Tuning a minibinder against a Sphingobium head-tail joining protein

The target, a head-tail joining protein from Sphingobium: MGLPTAGLATIHRTMADPIIYTGAGVAEKPITGIHSDVPADTFTGAGATARHVSFEIQYVDLPGTPAKGDLIVHSTGRWAVIDRGKDDSVGAWILSVAAA

The starting minibinder, 94 residues long: GRDYYIELPLIRAGFEVKDEDGKVVLAVGEMLSQSDKAPYVNIYRDLKTGELTFKAVNPENMSPSDRRRLEKLKESPEAQKVFRDSLDFVDRLN

Here is the predicted structure of the unmutated complex.
């Protein structure tokens, strides 16, 4: 019935970076996340701070639900979760972040 | 048609297979809306050799993470197999 999903874990493993996550029931847990840093199209007055940074993190890597203030350490810096989204079709949290 | 390609946003693991007209014929994961400035990659299969070609769209907007991620996809036999299997699956269905 559903879409072929067997390959999604493989693509995640290929694209994702190591991160250290704090929140959702864990402290400093090494997991993986797909880092995204793209222009925010809707911010005409925000200048350089209009970049949208997010991490895609698989549900199975966290025992609880991510929340604002959760911390992600990545090679690009320390990041705090500011908004939580999800995509059930890939089984992942889509976490918008700002520099911590 | 017979010429399909993959469109993969560099910000998530999901991707779509499209026909020559750009019509989505298979989605692997739920497709999120992206701005027309978002970087992504199109993946084409040579019909004779099966060799994959990766063509970045909006490459000027790629972060260092996006560029590294694209190189990892190009270098991964496991990822390439997923792409080929997806294209082969669509061929068998259409």
């Amino acid at each position: 019935m559903g879409l072929p999903t067997a390959g999604l874990a493989t693509i995640h493993r290929t694209m994702a970076d190591p991160i250290i996550y704090t929140g959702a029931g864990v402290a400093e847990k090494p997991i993986t996340g797909i880092h995204s840093d793209v222009p925010a199209d809707t911010f005409t007055g925000a200048g350089a701070t209009a970049r949208h940074v997010s991490f895609e993190i698989q549900y199975v890597d966290l025992p609880g639900t991510p929340a604002k203030g959760d911390l992600i350490v990545h090679s690009t810096g320390r990041w705090a979760v500011i908004d939580r989204g999800k995509d059930d079709s890939v089984g992942a949290w889509i976490l918008s972040v700002a520099a911590a | 048609g017979r010429d399909y390609y993959i469109e993969l946003p560099l910000i998530r693991a999901g991707f779509e297979v499209k026909d020559e007209d750009g019509k989505v014929v298979l989605a692997v994961g739920e497709m999120l809306s992206q701005s027309d400035k978002a970087p992504y990659v199109n993946i084409y299969r040579d019909l004779k050799t099966g060799e994959l070609t990766f063509k970045a769209v909006n490459p000027e907007n790629m972060s260092p993470s996006d560029r590294r991620r694209l190189e990892k996809l190009k270098e991964s036999p496991e990822a390439q197999k997923v792409f080929r299997d997806s294209l082969d699956f669509v061929d068998r269905l259409n």

The site combines a target helix carrying Ile11, Thr14 and Met15 with neighboring strands that contribute Ile34, His35 and the acidic Asp17, Glu56 and Asp87. All structures and binding outcomes here are computed rather than measured. Each mutant is built on the current lead, the best design so far, and compared with it.

1. Which binds more strongly, the starting design or a mutant changing isoleucine 11 to glycine? The mutant is predicted to, and becomes the current lead. In this binder loop, isoleucine rests against the target's Ser36, whereas glycine only grazes that area. The contacts don't explain the gain, though glycine may let the loop bend more comfortably.

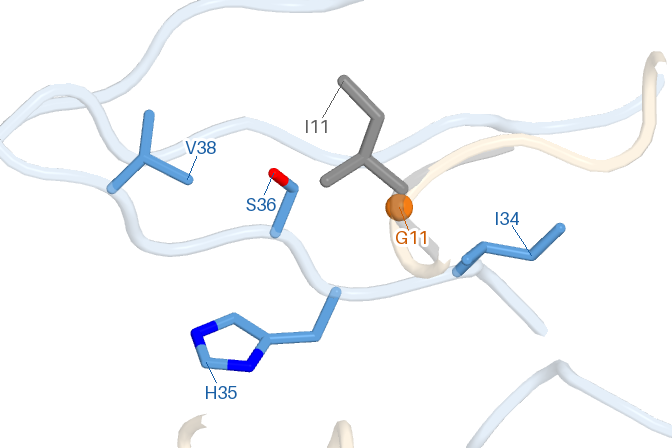
Isoleucine 11 to glycine, with the old side chain gray, the new residue orange, and target Ile34, His35, Ser36 and Val38 blue. Here and below, any dashes link polar atoms that lie close in one sampled model; the description keeps to bonds found in a majority of the models.

2. Would skipping lysine 72 to leucine mean missing a better binder? No, predicted binding is about the same, so lysine stays. From the binder's first helix, lysine only brushes the target's Thr14 and Ala16, and leucine just brushes Thr14, so little changes.

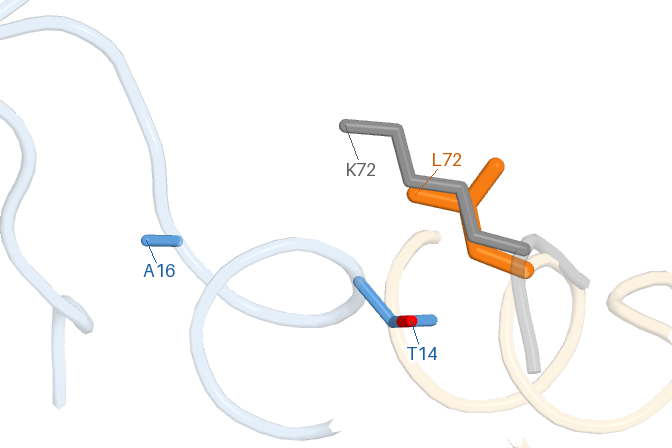
Lysine 72 to leucine, beside target Thr14 and Ala16.

3. Does alanine 13 to serine raise, lower or preserve binding? It raises predicted binding and is carried forward. Alanine in this binder loop lies against the target's Ile11 and His12. Serine keeps the His12 contact and hydrogen-bonds to target Glu56 through both backbone and side chain, which may help seat the loop in this design.

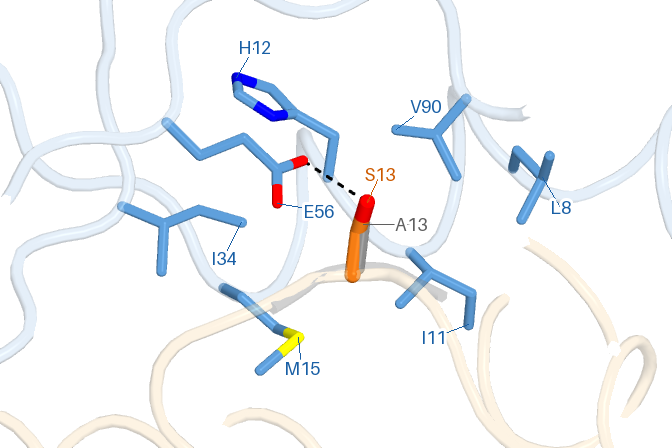
Alanine 13 to serine, near target Ile11, His12 and Glu56.

4. How does leucine 8 to lysine rank against the current lead? The mutant is predicted to bind more strongly and takes over. Both side chains reach from the binder's first strand to the target's Met15, and two contacts disappear elsewhere, so the cause is unclear. Lysine may suit a partly exposed spot, offering a hydrocarbon stem to methionine and a charged tip to water.

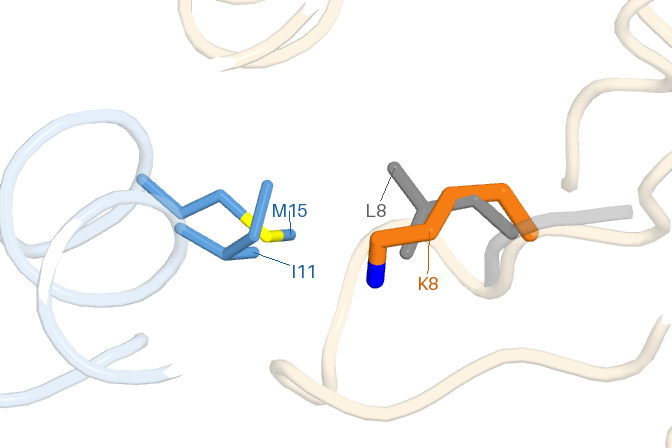
Leucine 8 to lysine, beside target Ile11 and Met15.

5. Would we overlook an improvement by leaving out serine 13 to proline? No, computed binding declines, and serine stays. Proline touches more of the target, including Ile11, Ile34 and Val90, but gives up both hydrogen bonds to Glu56. Its ring removes the backbone amide hydrogen and stiffens the loop, and either could account for the decline.

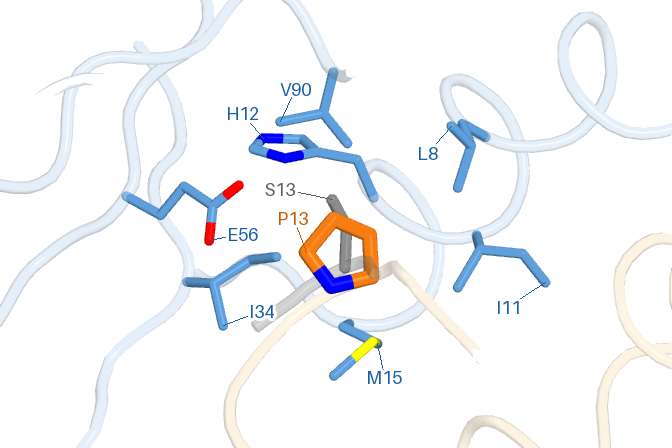
Serine 13 to proline, near target Ile11, Ile34, Glu56 and Val90.

6. What does arginine 69 to lysine do to binding? Predicted binding rises, and the substitution joins the current lead. On the binder's first helix, both residues lean on the target's Met15 and hydrogen-bond to the backbone of His35, but only arginine contacts Ile34. The slimmer lysine may fit more easily, although the contacts show no obvious advantage.

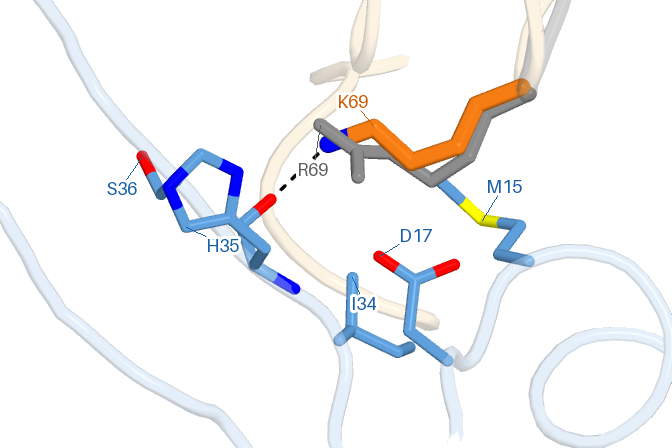
Arginine 69 to lysine, with target Met15, Ile34 and His35.

7. Which binds better, phenylalanine 15 to aspartate or the current lead? The lead is predicted to be far stronger, and stays. Neither residue, on the binder's second strand, makes steady contact with the target, yet the binder shifts position and its Lys8 leaves target Met15. The aromatic ring probably supports the binder's own fold, a job a small charged residue would do poorly.

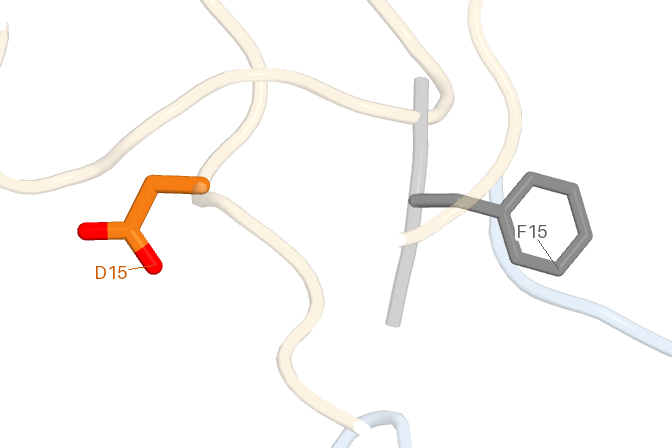
Phenylalanine 15 to aspartate, with the old binder overlaid on the new pose and no target residue near enough to draw.

8. Would dropping lysine 72 to arginine cost us a better binder? No, the two look equivalent in the predictions, so lysine remains. Arginine keeps the contact that lysine now makes with target Thr14, adding a salt bridge to Asp17 and hydrogen bonds to the backbones of Met15 and Ala16. Such bonds may barely repay the cost of displacing water.

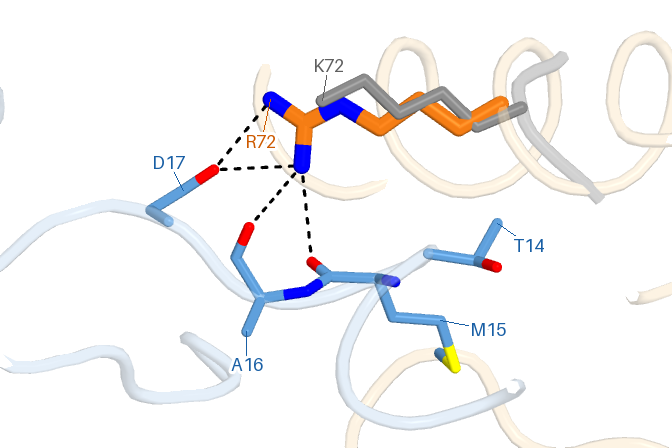
Lysine 72 to arginine, with target Thr14, Met15, Ala16 and Asp17.

9. Does returning serine 13 to alanine strengthen, weaken or preserve binding? It preserves predicted binding, and serine is retained. Alanine loses the side-chain hydrogen bond to target Glu56 but now makes the backbone one, which it lacked earlier. Together with the proline result, this suggests that the backbone bond matters more than the hydroxyl.

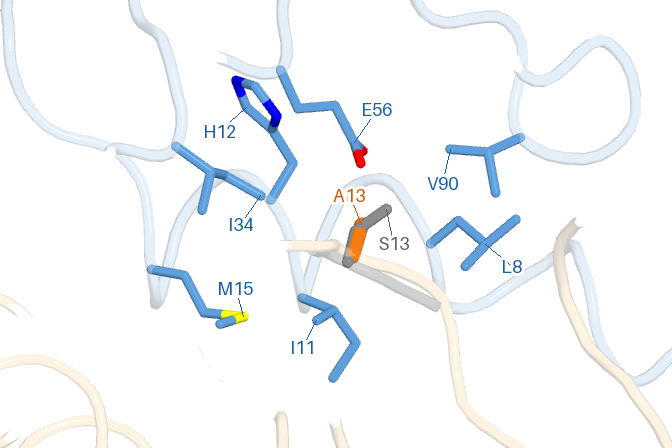
Serine 13 to alanine, near target Ile11, His12 and Glu56.

10. How does leucine 73 to aspartate compare with the current lead? Its predicted binding is far weaker, so leucine stays. From the binder's first helix, leucine nestles against the target's Thr14 and Met15, which aspartate hardly reaches. Losing that packing while placing a charge beside a greasy patch is the likely penalty.

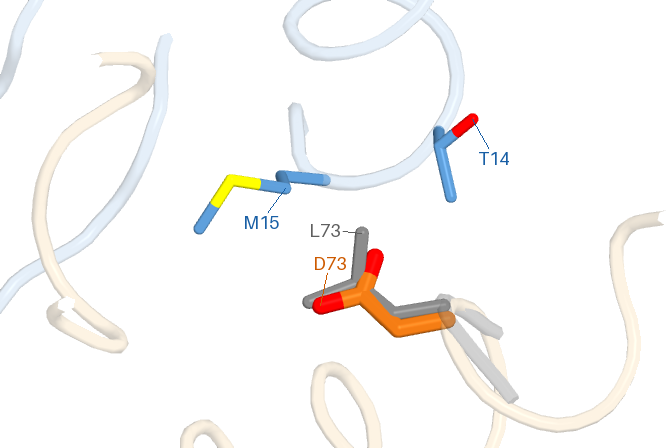
Leucine 73 to aspartate, beside target Thr14 and Met15.

11. Would passing over serine 35 to glycine forfeit a gain? No, modelled binding is about level, and the lead is unchanged. This binder loop residue skims the target's Pro39 and Asp41 as serine and only Asp41 as glycine, so there seems little to lose.

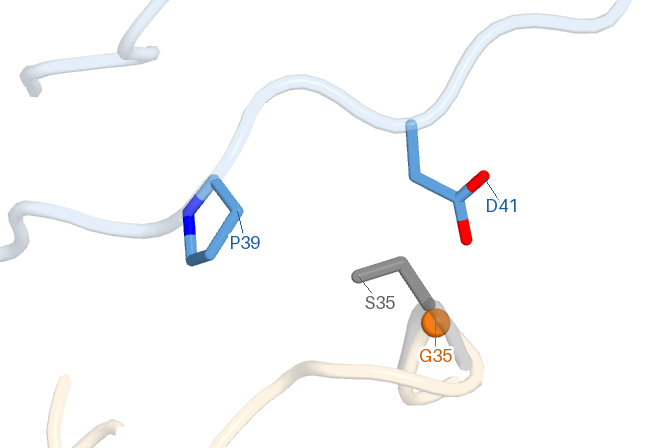
Serine 35 to glycine, near target Pro39 and Asp41.

12. Does binding rise, fall or hold with arginine 12 to asparagine? It is predicted to hold, and arginine stays. In the binder's loop, arginine forms salt bridges with target Glu56 and Asp87 and touches Ile94, while asparagine makes only glancing contacts. New packing by binder Ser13 and Phe15 against the target helix may compensate, or the bridges may be worth little.

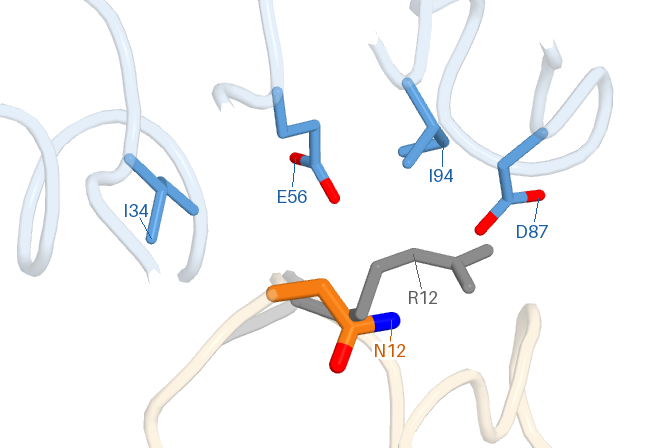
Arginine 12 to asparagine, with target Glu56, Asp87 and Ile94.

13. Which is the stronger binder, lysine 69 to aspartate or the current lead? The predictions favor the lead, which stands. Aspartate still touches target Met15, but loses the hydrogen bond to the His35 backbone and sits close to Asp17. The missing bond and repulsion between the acids plausibly both contribute.

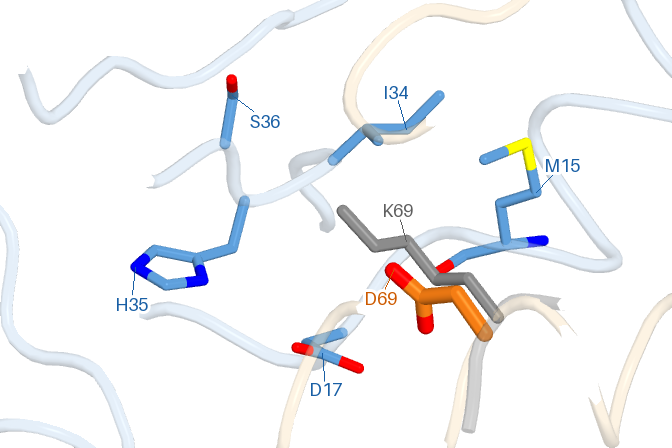
Lysine 69 to aspartate, with target Met15, Asp17 and His35.

14. Would omitting lysine 8 to phenylalanine mean missing a better binder? No, predicted binding falls, so lysine is kept. The ring retains contact with target Met15 and adds Ile11, so lost packing here is not the explanation. Since leucine also trails lysine, this position may prefer a flexible side chain with a polar end.

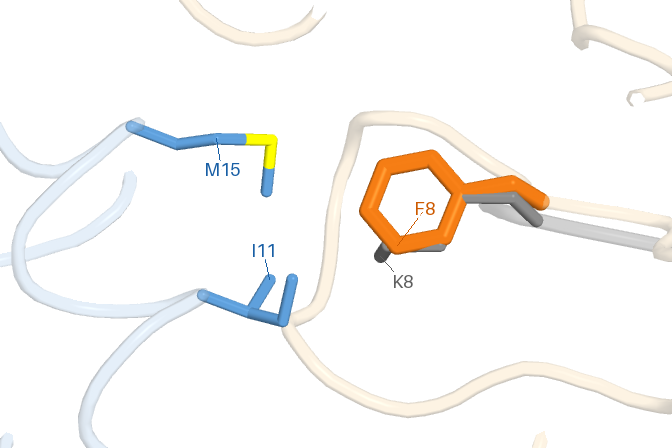
Lysine 8 to phenylalanine, beside target Ile11 and Met15.

15. How does serine 65 to aspartate affect binding? It lowers predicted binding and is set aside. Both residues hydrogen-bond from the binder's first helix to the target's His35, but aspartate also brings a negative charge near Asp17. As at binder position 69, repulsion is a likely cause.

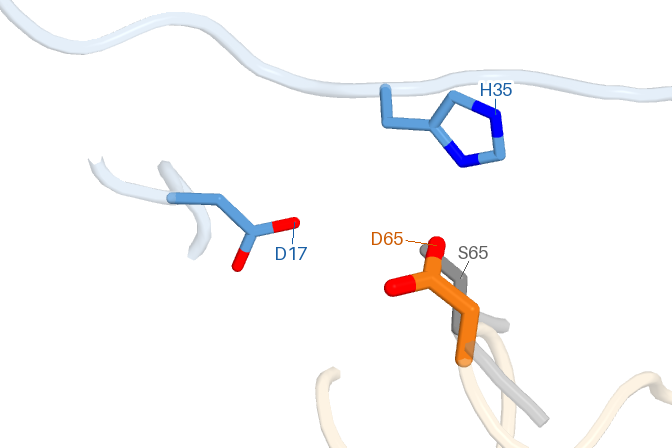
Serine 65 to aspartate, near target Asp17 and His35.

16. Where does leucine 73 to phenylalanine rank beside the current lead? They are about equal in predicted binding, and leucine remains. Each lies against the target's Thr14 and Met15. Set beside the aspartate mutant, this suggests that hydrophobic character matters more here than exact shape.

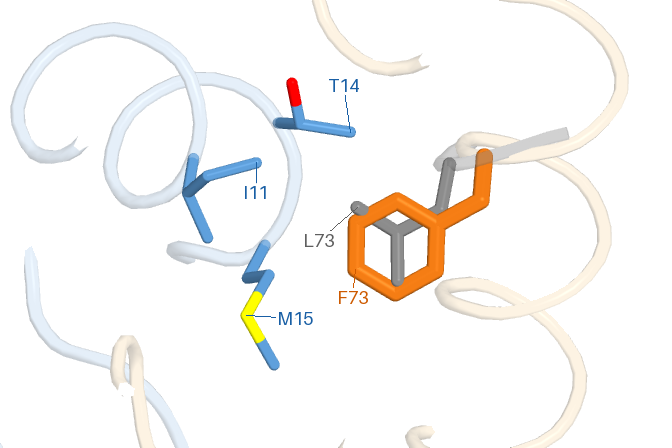
Leucine 73 to phenylalanine, with target Ile11, Thr14 and Met15.

17. Would we miss a gain by dropping lysine 37 to arginine? No, computed binding is much the same, so lysine stays. Both reach from a binder loop to the target's Pro39, and their long, positively charged side chains appear interchangeable there.

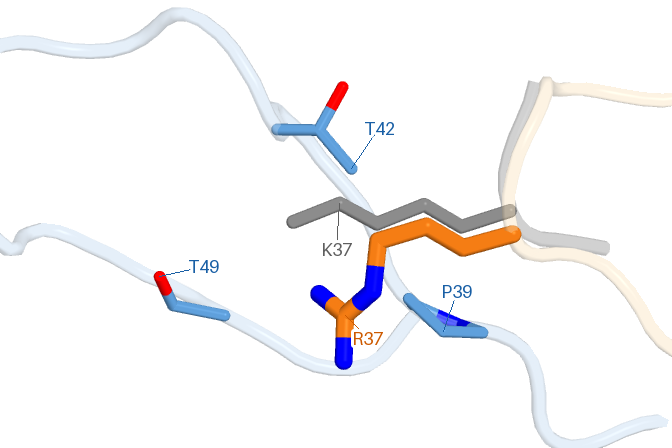
Lysine 37 to arginine, near target Pro39, Thr42 and Thr49.

The best design is mutant 6, combining leucine 8 to lysine, isoleucine 11 to glycine, alanine 13 to serine and arginine 69 to lysine. It is predicted to bind far better than the start, with a confidently modelled interface.

Its sequence: GRDYYIEKPLGRSGFEVKDEDGKVVLAVGEMLSQSDKAPYVNIYRDLKTGELTFKAVNPENMSPSDRRKLEKLKESPEAQKVFRDSLDFVDRLN

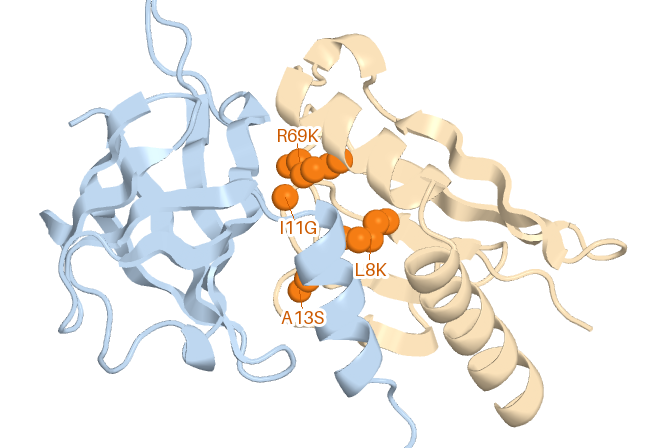
The final complex, with the target pale blue, the binder pale orange and side chains that differ from the start as orange spheres.

So what does this target want? The predictions favor nonpolar cover for its helix, with leucine or phenylalanine at binder position 73 against Thr14 and Met15. Binder Val28, Val82 and Phe83, untested here, extend that cover. Around target Met15, lysine is the favored choice at binder positions 8 and 69. Binder Ser65 and Lys69 hydrogen-bond to target His35, while binder Arg68 pairs with target Asp17. In the loop facing target Glu56, the predictions favor glycine at 11 and a small residue at 13 whose backbone can donate a hydrogen bond.

They disfavor aspartate at binder positions 65 and 69, near target Asp17, and especially in place of Leu73 or Phe15. Proline at 13 and phenylalanine at 8 are also best avoided. The substitutions tried at binder positions 12, 35, 37 and 72 leave predicted binding about the same, even where salt bridges come or go.